User: How can a nanobody grip a surface where hydrophobic side chains lie among charges of both signs? The target is a DUF960 domain-containing protein from Bacillota.

Target: MFNGKRYITRGIKENIRVDMQIYMWKLIDKLKRKENFQLDYLQVFKLEPKKIDGLTFQKIIHKQEVEPYSDTKIVSVSDIVSKKIFVISSTDEEGQEYSTMMLSNEY

Starting nanobody: QLQLVESGGGLVQAGGSMRLSCAASGSISSYTMGWHRQAPGKQRELVAAIEDEGPLYDDSVKGRFTISRDNTKNTVYLQMNSLKVEDTAVYYCARYDDSRLEGYYWGQGTQVTVSS

Predicted structure:
């Protein structure tokens, strides 16, 4: 899963800056390399503001639902993004894998 | 300091093809490299990126554009086929710092103009 070409939708292009997109793809790549771990075809990212001592940080929650997994990163950024994102692994008619990153409302 | 220099832009008719090149002044091995574009009055948007796991494309260029790299020449390419007027933009090369957010290096850009 999550092999082959990777795509982003219009919603991602218009709403999610590229460094954030690449960061989320790298989090999936980290899971692909995890020993004895079952990847779900659906990866969920929740991008949220997090307030700590009056400062606002970027919270990034990466989840799977069928094989339980949750990881949270809190990082300092100049522009906060608040969105829910799906990354979906699929197979085309010819049996070739591809993956698509999208906003949850584009699913 | 890393410099990225784009070339290959220009005027092309709709349906035509064009190949962009990005020469880096330093190593691009093990880095994610990408092409972005910015049309007048719009935000800069991702067109394609390439990393160890393979290429990443904006959905609007799927099947038309191909990103590739030659690490020995520190060069990234964007082959653009079946060009549309909507592809008119300044195209920027980028190198990403995969270890943190907001770690970009940008080129100066090359203009691509697609006429109908």
């Amino acid at each position: 899963m999550f092999n082959g070409k990777r795509y982003i939708t219009r919603g991602i292009k218009e709403n999610i800056r590229v460094d954030m997109q690449i960061y989320m793809w790298k989090l999936i790549d980290k899971l692909k390399r995890k020993e004895n771990f079952q990847l779900d075809y659906l990866q969920v990212f929740k991008l949220e503001p997090k307030k700590i001592d009056g400062l606002t940080f970027q919270k990034i929650i990466h989840k799977q639902e069928v094989e339980p997994y949750s990881d949270t990163k809190i990082v300092s950024v100049s522009d906060i993004v608040s969105k829910k994102i799906f990354v979906i692994s699929s197979t085309d008619e010819e049996g070739q894998e591809y993956s698509t990153m999208m906003l949850s409302n584009e699913y | 300091q890393l410099q990225l220099v784009e070339s290959g832009g220009g005027l092309v008719q709709a349906g035509g093809s064009m190949r962009l090149s990005c020469a880096a002044s330093g190593s691009i091995s093990s880095y994610t490299m990408g092409w972005h574009r910015q049309a007048p009055g719009k935000q800069r948007e991702l067109v394609a990126a390439i990393e160890d796991e393979g290429p990443l494309y904006d959905d609007s260029v799927k099947g038309r554009f191909t990103i590739s790299r030659d690490n020995t020449k520190n060069t990234v390419y964007l082959q653009m086929n079946s060009l549309k007027v909507e592809d008119t933009a300044v195209y920027y090369c980028a190198r990403y710092d995969d270890s943190r957010l907001e770690g970009y290096y940008w080129g100066q850009g090359t203009q691509v103009t697609v006429s109908s």

Model: It has to cover nonpolar surface while finding partners for the polar groups it takes out of water. Every structure and binding effect here is computed rather than measured. Numbering runs sequentially along each chain, without an antibody scheme. Mutations are always in the binder, and "the template" means the best design so far.

User: D58 in CDR2 touches target I8 and salt-bridges target K13, while Y104 in CDR3 hydrogen-bonds to target D19. Which binds more tightly, D58N/Y104R or the starting design?

Model: The starting design, by prediction. The variant has no reliable pose, and either mutation could be responsible.

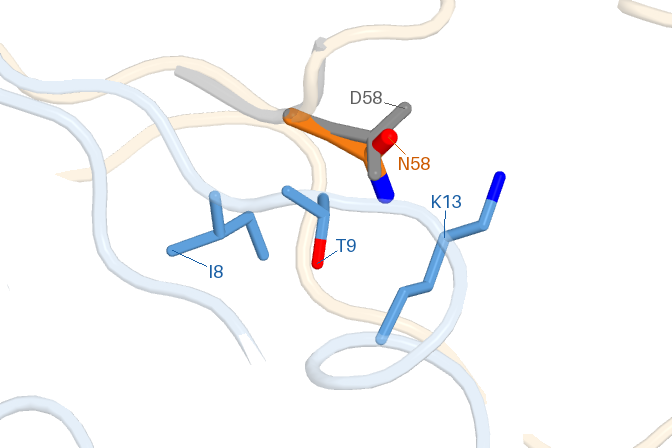
D58N overlaid on the earlier pose, with the old side chain gray, the new one orange and target I8, T9 and K13 blue. Dashes in these pictures mark polar contacts in a single prediction; some don't hold up in repeat predictions, and the text doesn't count them.

User: E102 in CDR3 salt-bridges target R17 and hydrogen-bonds to target D19 and S78. Imagine E102Y alone: how would affinity compare?

Model: It is predicted to be lower. The variant's placement is uncertain, but losing the charge that pairs with target R17 is a plausible cost.

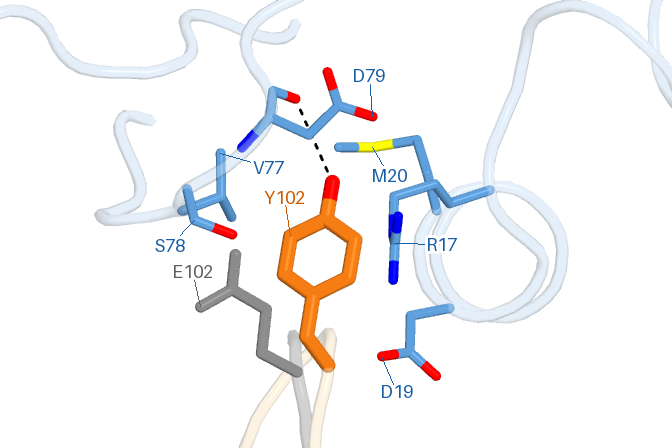
E102Y beside target R17, D19, V77 and S78.

User: L56 in CDR2 rests against target R6, Y7 and W25. What does L56T do to binding?

Model: It impairs predicted binding, and no dependable pose emerges. Threonine may be too polar for this partly aromatic patch.

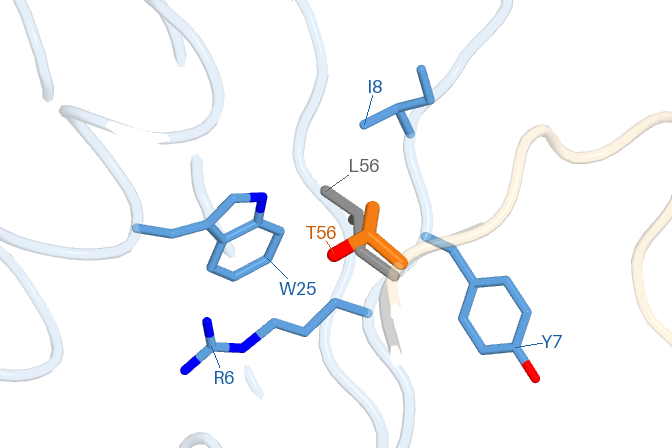
L56T with target R6, Y7, I8 and W25.

User: L101 in CDR3 contacts target D19, M20, Y23 and V77. Does L101R gain or lose affinity?

Model: It gains predicted affinity and becomes the template. Arginine only grazes target R17, binder L56 picks up target I8, and some other contacts disappear. These changes do not readily explain the gain.

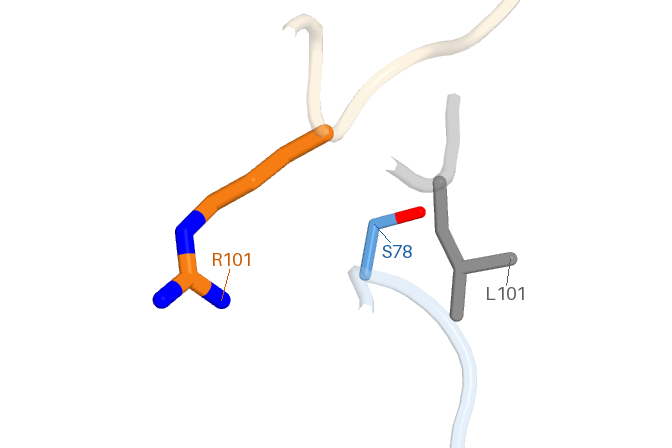
L101R near target S78, with the old binder overlaid on the new pose.

User: S99 in CDR3 has no stable partner, and R101 grazes target R17. What is the effect of S99E/R101L?

Model: Negative, as modelled. E99 forms a salt bridge with target K30, and leucine regains its former contacts. Undoing L101R may be the cost, though this pair cannot separate the mutations.

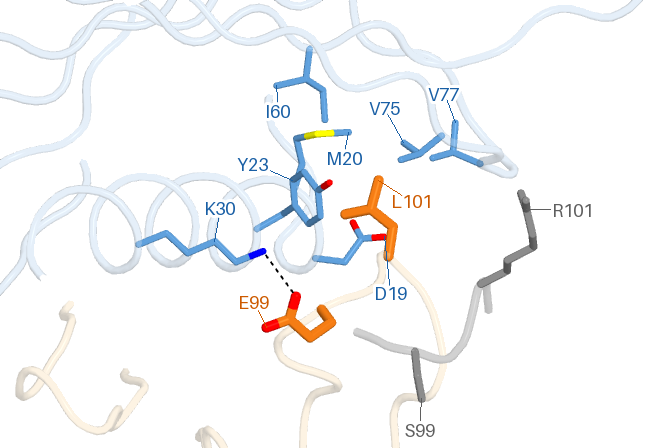
S99E/R101L with target D19, M20, Y23, K30 and V77.

User: In the template, Y104 hydrogen-bonds to the backbone of target V18. Would Y104I be a gain or a loss?

Model: A large predicted loss, with no trustworthy pose. Isoleucine lacks both the ring and the hydroxyl, so it probably cannot replace that bond.

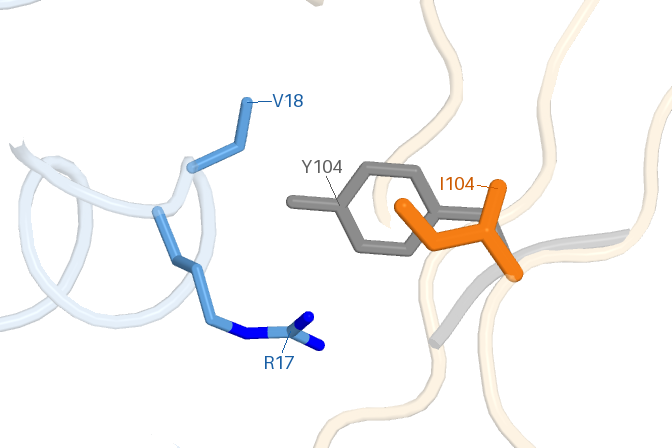
Y104I overlaid on the earlier pose beside target R17 and V18.

User: Y104L replaces the same hydrogen-bonding tyrosine. Which binds more tightly, this design or the template?

Model: The template is expected to, though the drop is smaller than with isoleucine. Leucine finds no lasting contact, suggesting that hydrophobic bulk alone is insufficient here.

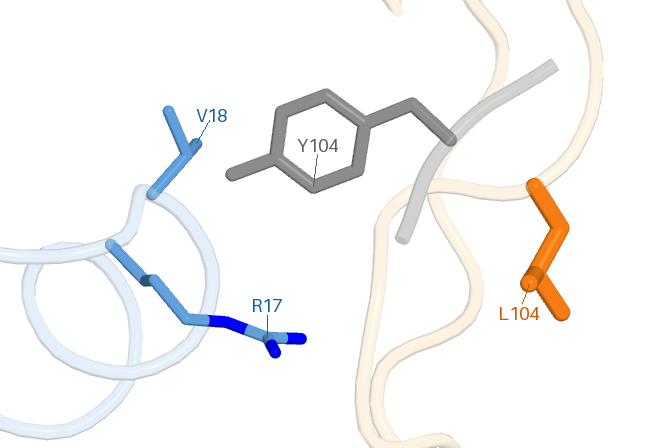
Y104L beside target R17 and V18.

User: P55 in CDR2 brushes target R6, as R101 does target R17. How would affinity compare with P55T/R101V?

Model: Computed affinity is far lower, and the pose is unresolved. Losing proline's rigidity, arginine's charge and reach, or both could matter.

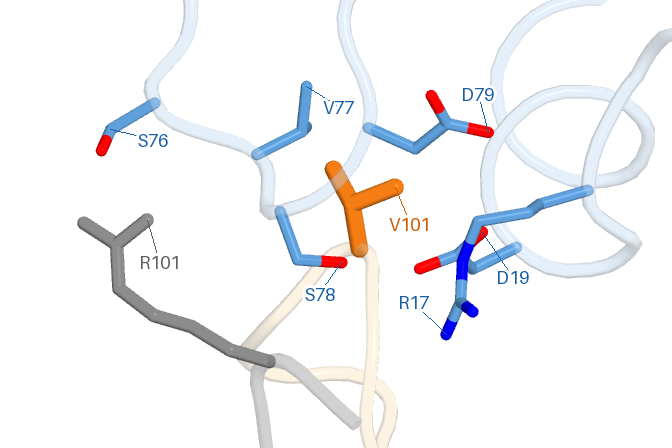
R101V overlaid on the earlier pose near target R17, D19, V77 and S78.

User: D58 salt-bridges target K13. Explain what D58W does to binding.

Model: It severely impairs predicted binding. No clear pose results, but tryptophan removes the negative charge and may be too bulky.

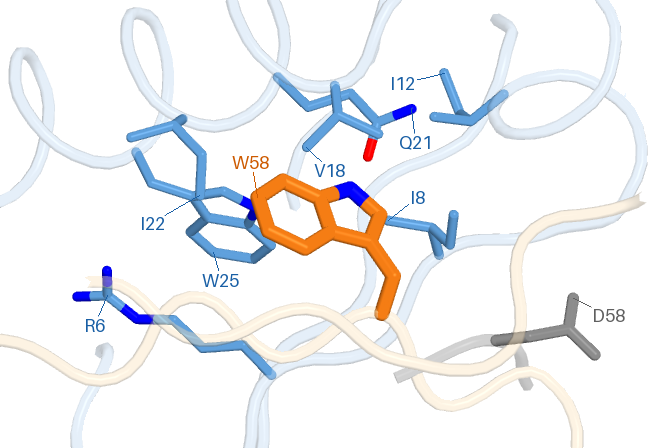
D58W overlaid on the earlier pose among target I8, V18, Q21 and W25.

User: At that same salt bridge, does D58K gain or lose affinity?

Model: It loses heavily in the prediction and cannot be placed reliably. Lysine would presumably turn attraction to target K13 into repulsion.

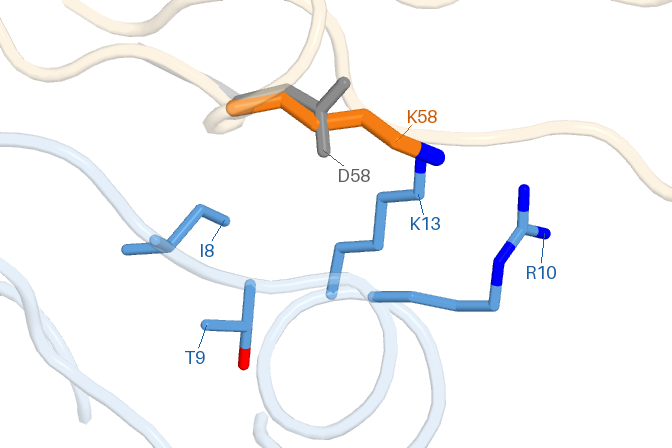
D58K overlaid on the earlier pose near target I8, R10 and K13.

User: Y57 in CDR2 lies against target Y7 and makes backbone hydrogen bonds with target R6 and I8. What is the effect of Y57N?

Model: Negative, and strongly so by prediction. The pose is uncertain. Asparagine has the same backbone groups, so the ring's packing may be what steadies this strand pairing.

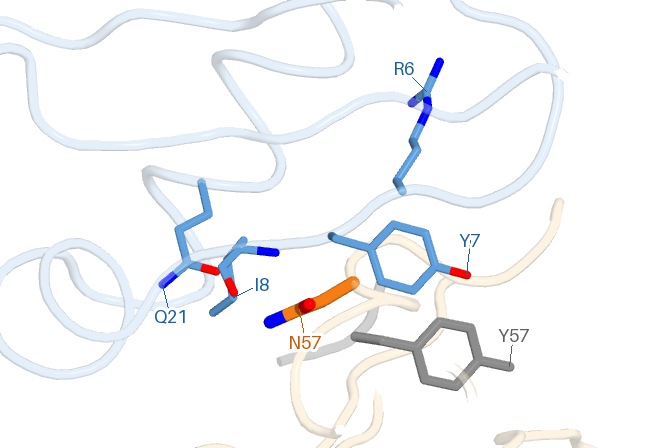
Y57N overlaid on the earlier pose with target R6, Y7 and I8.

User: L56 touches target R6, Y7, I8 and W25, while G103 in CDR3 skims target R17. Would L56V/G103E be a gain or a loss?

Model: A predicted gain, so both mutations join R101 in the template. Valine retains target R6 and W25, while E103 has no consistent partner. The contacts offer no clear explanation, and neither mutation can be credited alone.

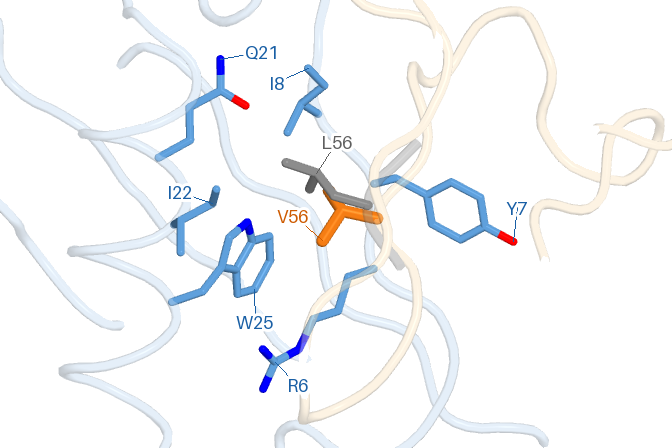
L56V with target R6, Y7, I8 and W25.

User: E51 in CDR2 salt-bridges target R6 but sits near target D29. Which binds more tightly, E51S or the template?

Model: E51S is predicted to, and it is carried forward. Serine makes no persistent contact, but binder D59 now packs against target I8 and binder E102 gains a backbone hydrogen bond to target R17. Relieving repulsion from target D29 may outweigh the lost salt bridge.

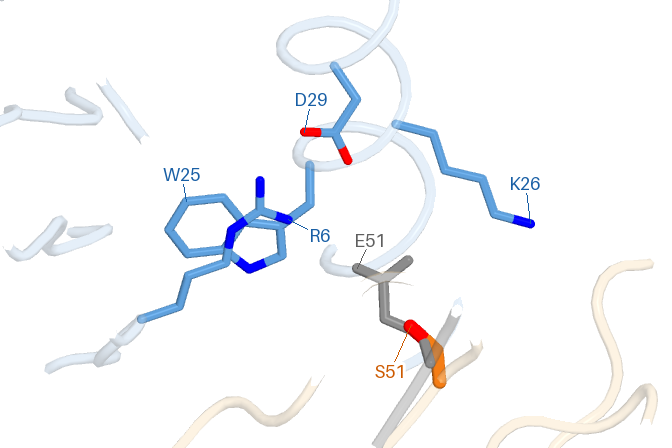
E51S with target R6, W25, K26 and D29.

User: In CDR3, R100 now touches target D19 and V77 and hydrogen-bonds through its backbone to target S78. R101 lies against target S76 and V77. Imagine R100I/R101L: how would affinity compare?

Model: It is modelled as far lower. Both replacements still pack against the target, with I100 adding target V75, but position 100 loses its hydrogen bonds. That loss or the removal of positive charge could be responsible.

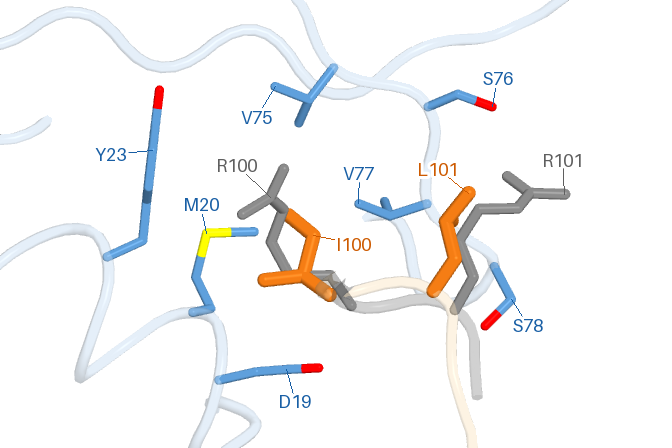
R100I/R101L with target D19, V75, S76, V77 and S78.

User: E53 in CDR2 sits near the like-charged target D29. What does E53W do to binding?

Model: It impairs binding in the model. Tryptophan packs against target D29 and R33, and binder Y104 gains hydrogen bonds to target D19, while binder D59 loses its packing on target I8. The contacts leave the decline unexplained.

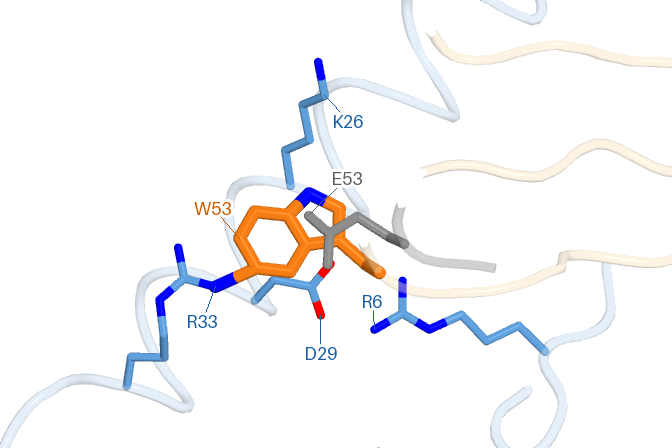
E53W with target R6, K26, D29 and R33.

User: D58 still pairs with target K13. Does D58E gain or lose affinity?

Model: It loses a great deal of predicted affinity. Glutamate keeps the salt bridge and touches target I8, but binder D59's packing there and binder E102's bond to target R17 disappear. Side-chain length apparently matters as well as charge.

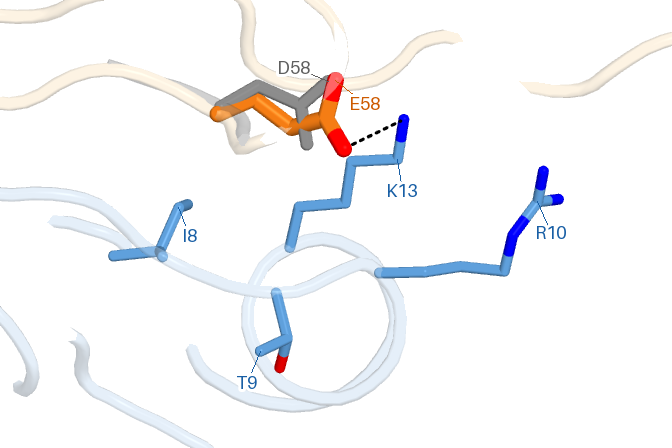
D58E with target I8, T9, R10 and K13.

User: Y104 now leans on target R17 and still bonds to the backbone of target V18. What is the effect of Y104I on this template?

Model: Negative, again by a large predicted margin. Isoleucine scarcely reaches target R17, and binder L46 and D59 stop packing against target I8. Tyrosine's reach and hydrogen bond are probably what is missing.

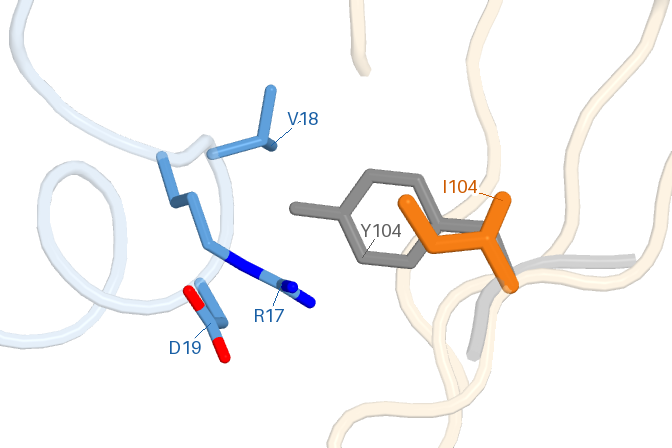
Y104I with target R17, V18 and D19.

User: R100 contacts target D19, V77 and S78. Would R100D be a gain or a loss?

Model: A predicted loss. Aspartate holds no steady contact, while binder E102 takes up target V77 and S78 and approaches target D19. An already acidic loop may tolerate another negative charge poorly near that aspartate.

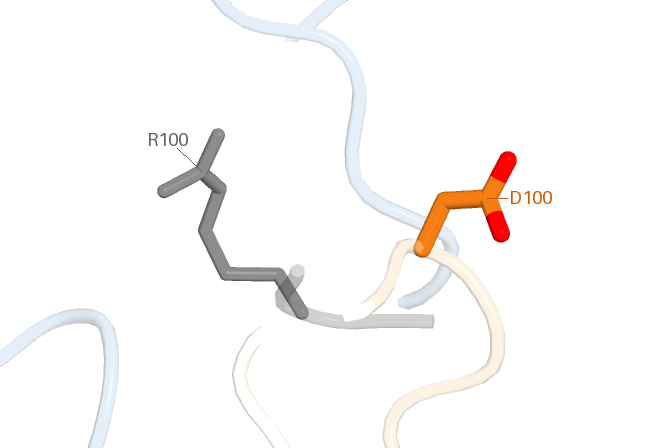
R100D, with the old binder overlaid on the new pose and no target residue near enough to draw.

User: Which design is best overall?

Model: The one carrying E51S/L56V/L101R/G103E. Its predicted binding is far better than the start's, with moderate confidence in the modelled interface.

Its sequence: QLQLVESGGGLVQAGGSMRLSCAASGSISSYTMGWHRQAPGKQRELVAAISDEGPVYDDSVKGRFTISRDNTKNTVYLQMNSLKVEDTAVYYCARYDDSRREEYYWGQGTQVTVSS

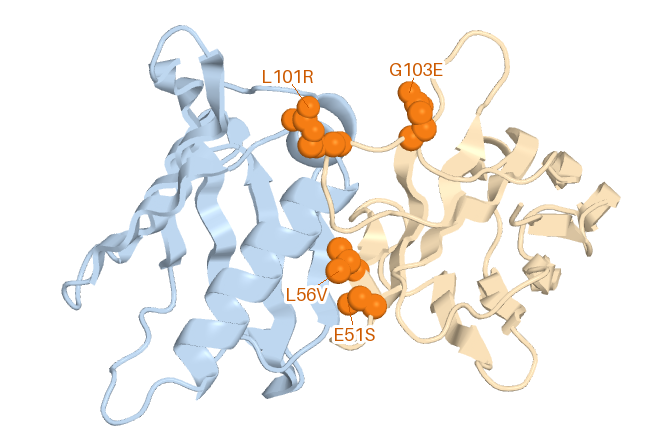
The final complex, with the target pale blue, the binder pale orange and the mutated side chains as orange spheres.

User: What does this target want from a binder?

Model: The predictions favor a binder whose backbone at 57 and 59 pairs with the target strand from R6 to I8, with Y57's ring against target Y7. They favor aspartate specifically at 58, which shares target K13 with framework E45. Position 56 appears to suit a nonpolar side chain against target W25, and 51 a small neutral one.

In CDR3, they favor arginines at 100 and 101 along the target loop from S76 to S78, glutamate over tyrosine at 102, and tyrosine at 104 to reach the backbone of target V18. Binder T32, L46 and Y96 cover hydrophobic target residues, though no design tests them.

The predictions argue against changing size or charge at 58, aliphatic residues at 104, aspartate at 100, tryptophan at 53 and hydrophobic replacements for the arginine pair. On this surface, extra packing alone is a poor guide to predicted affinity.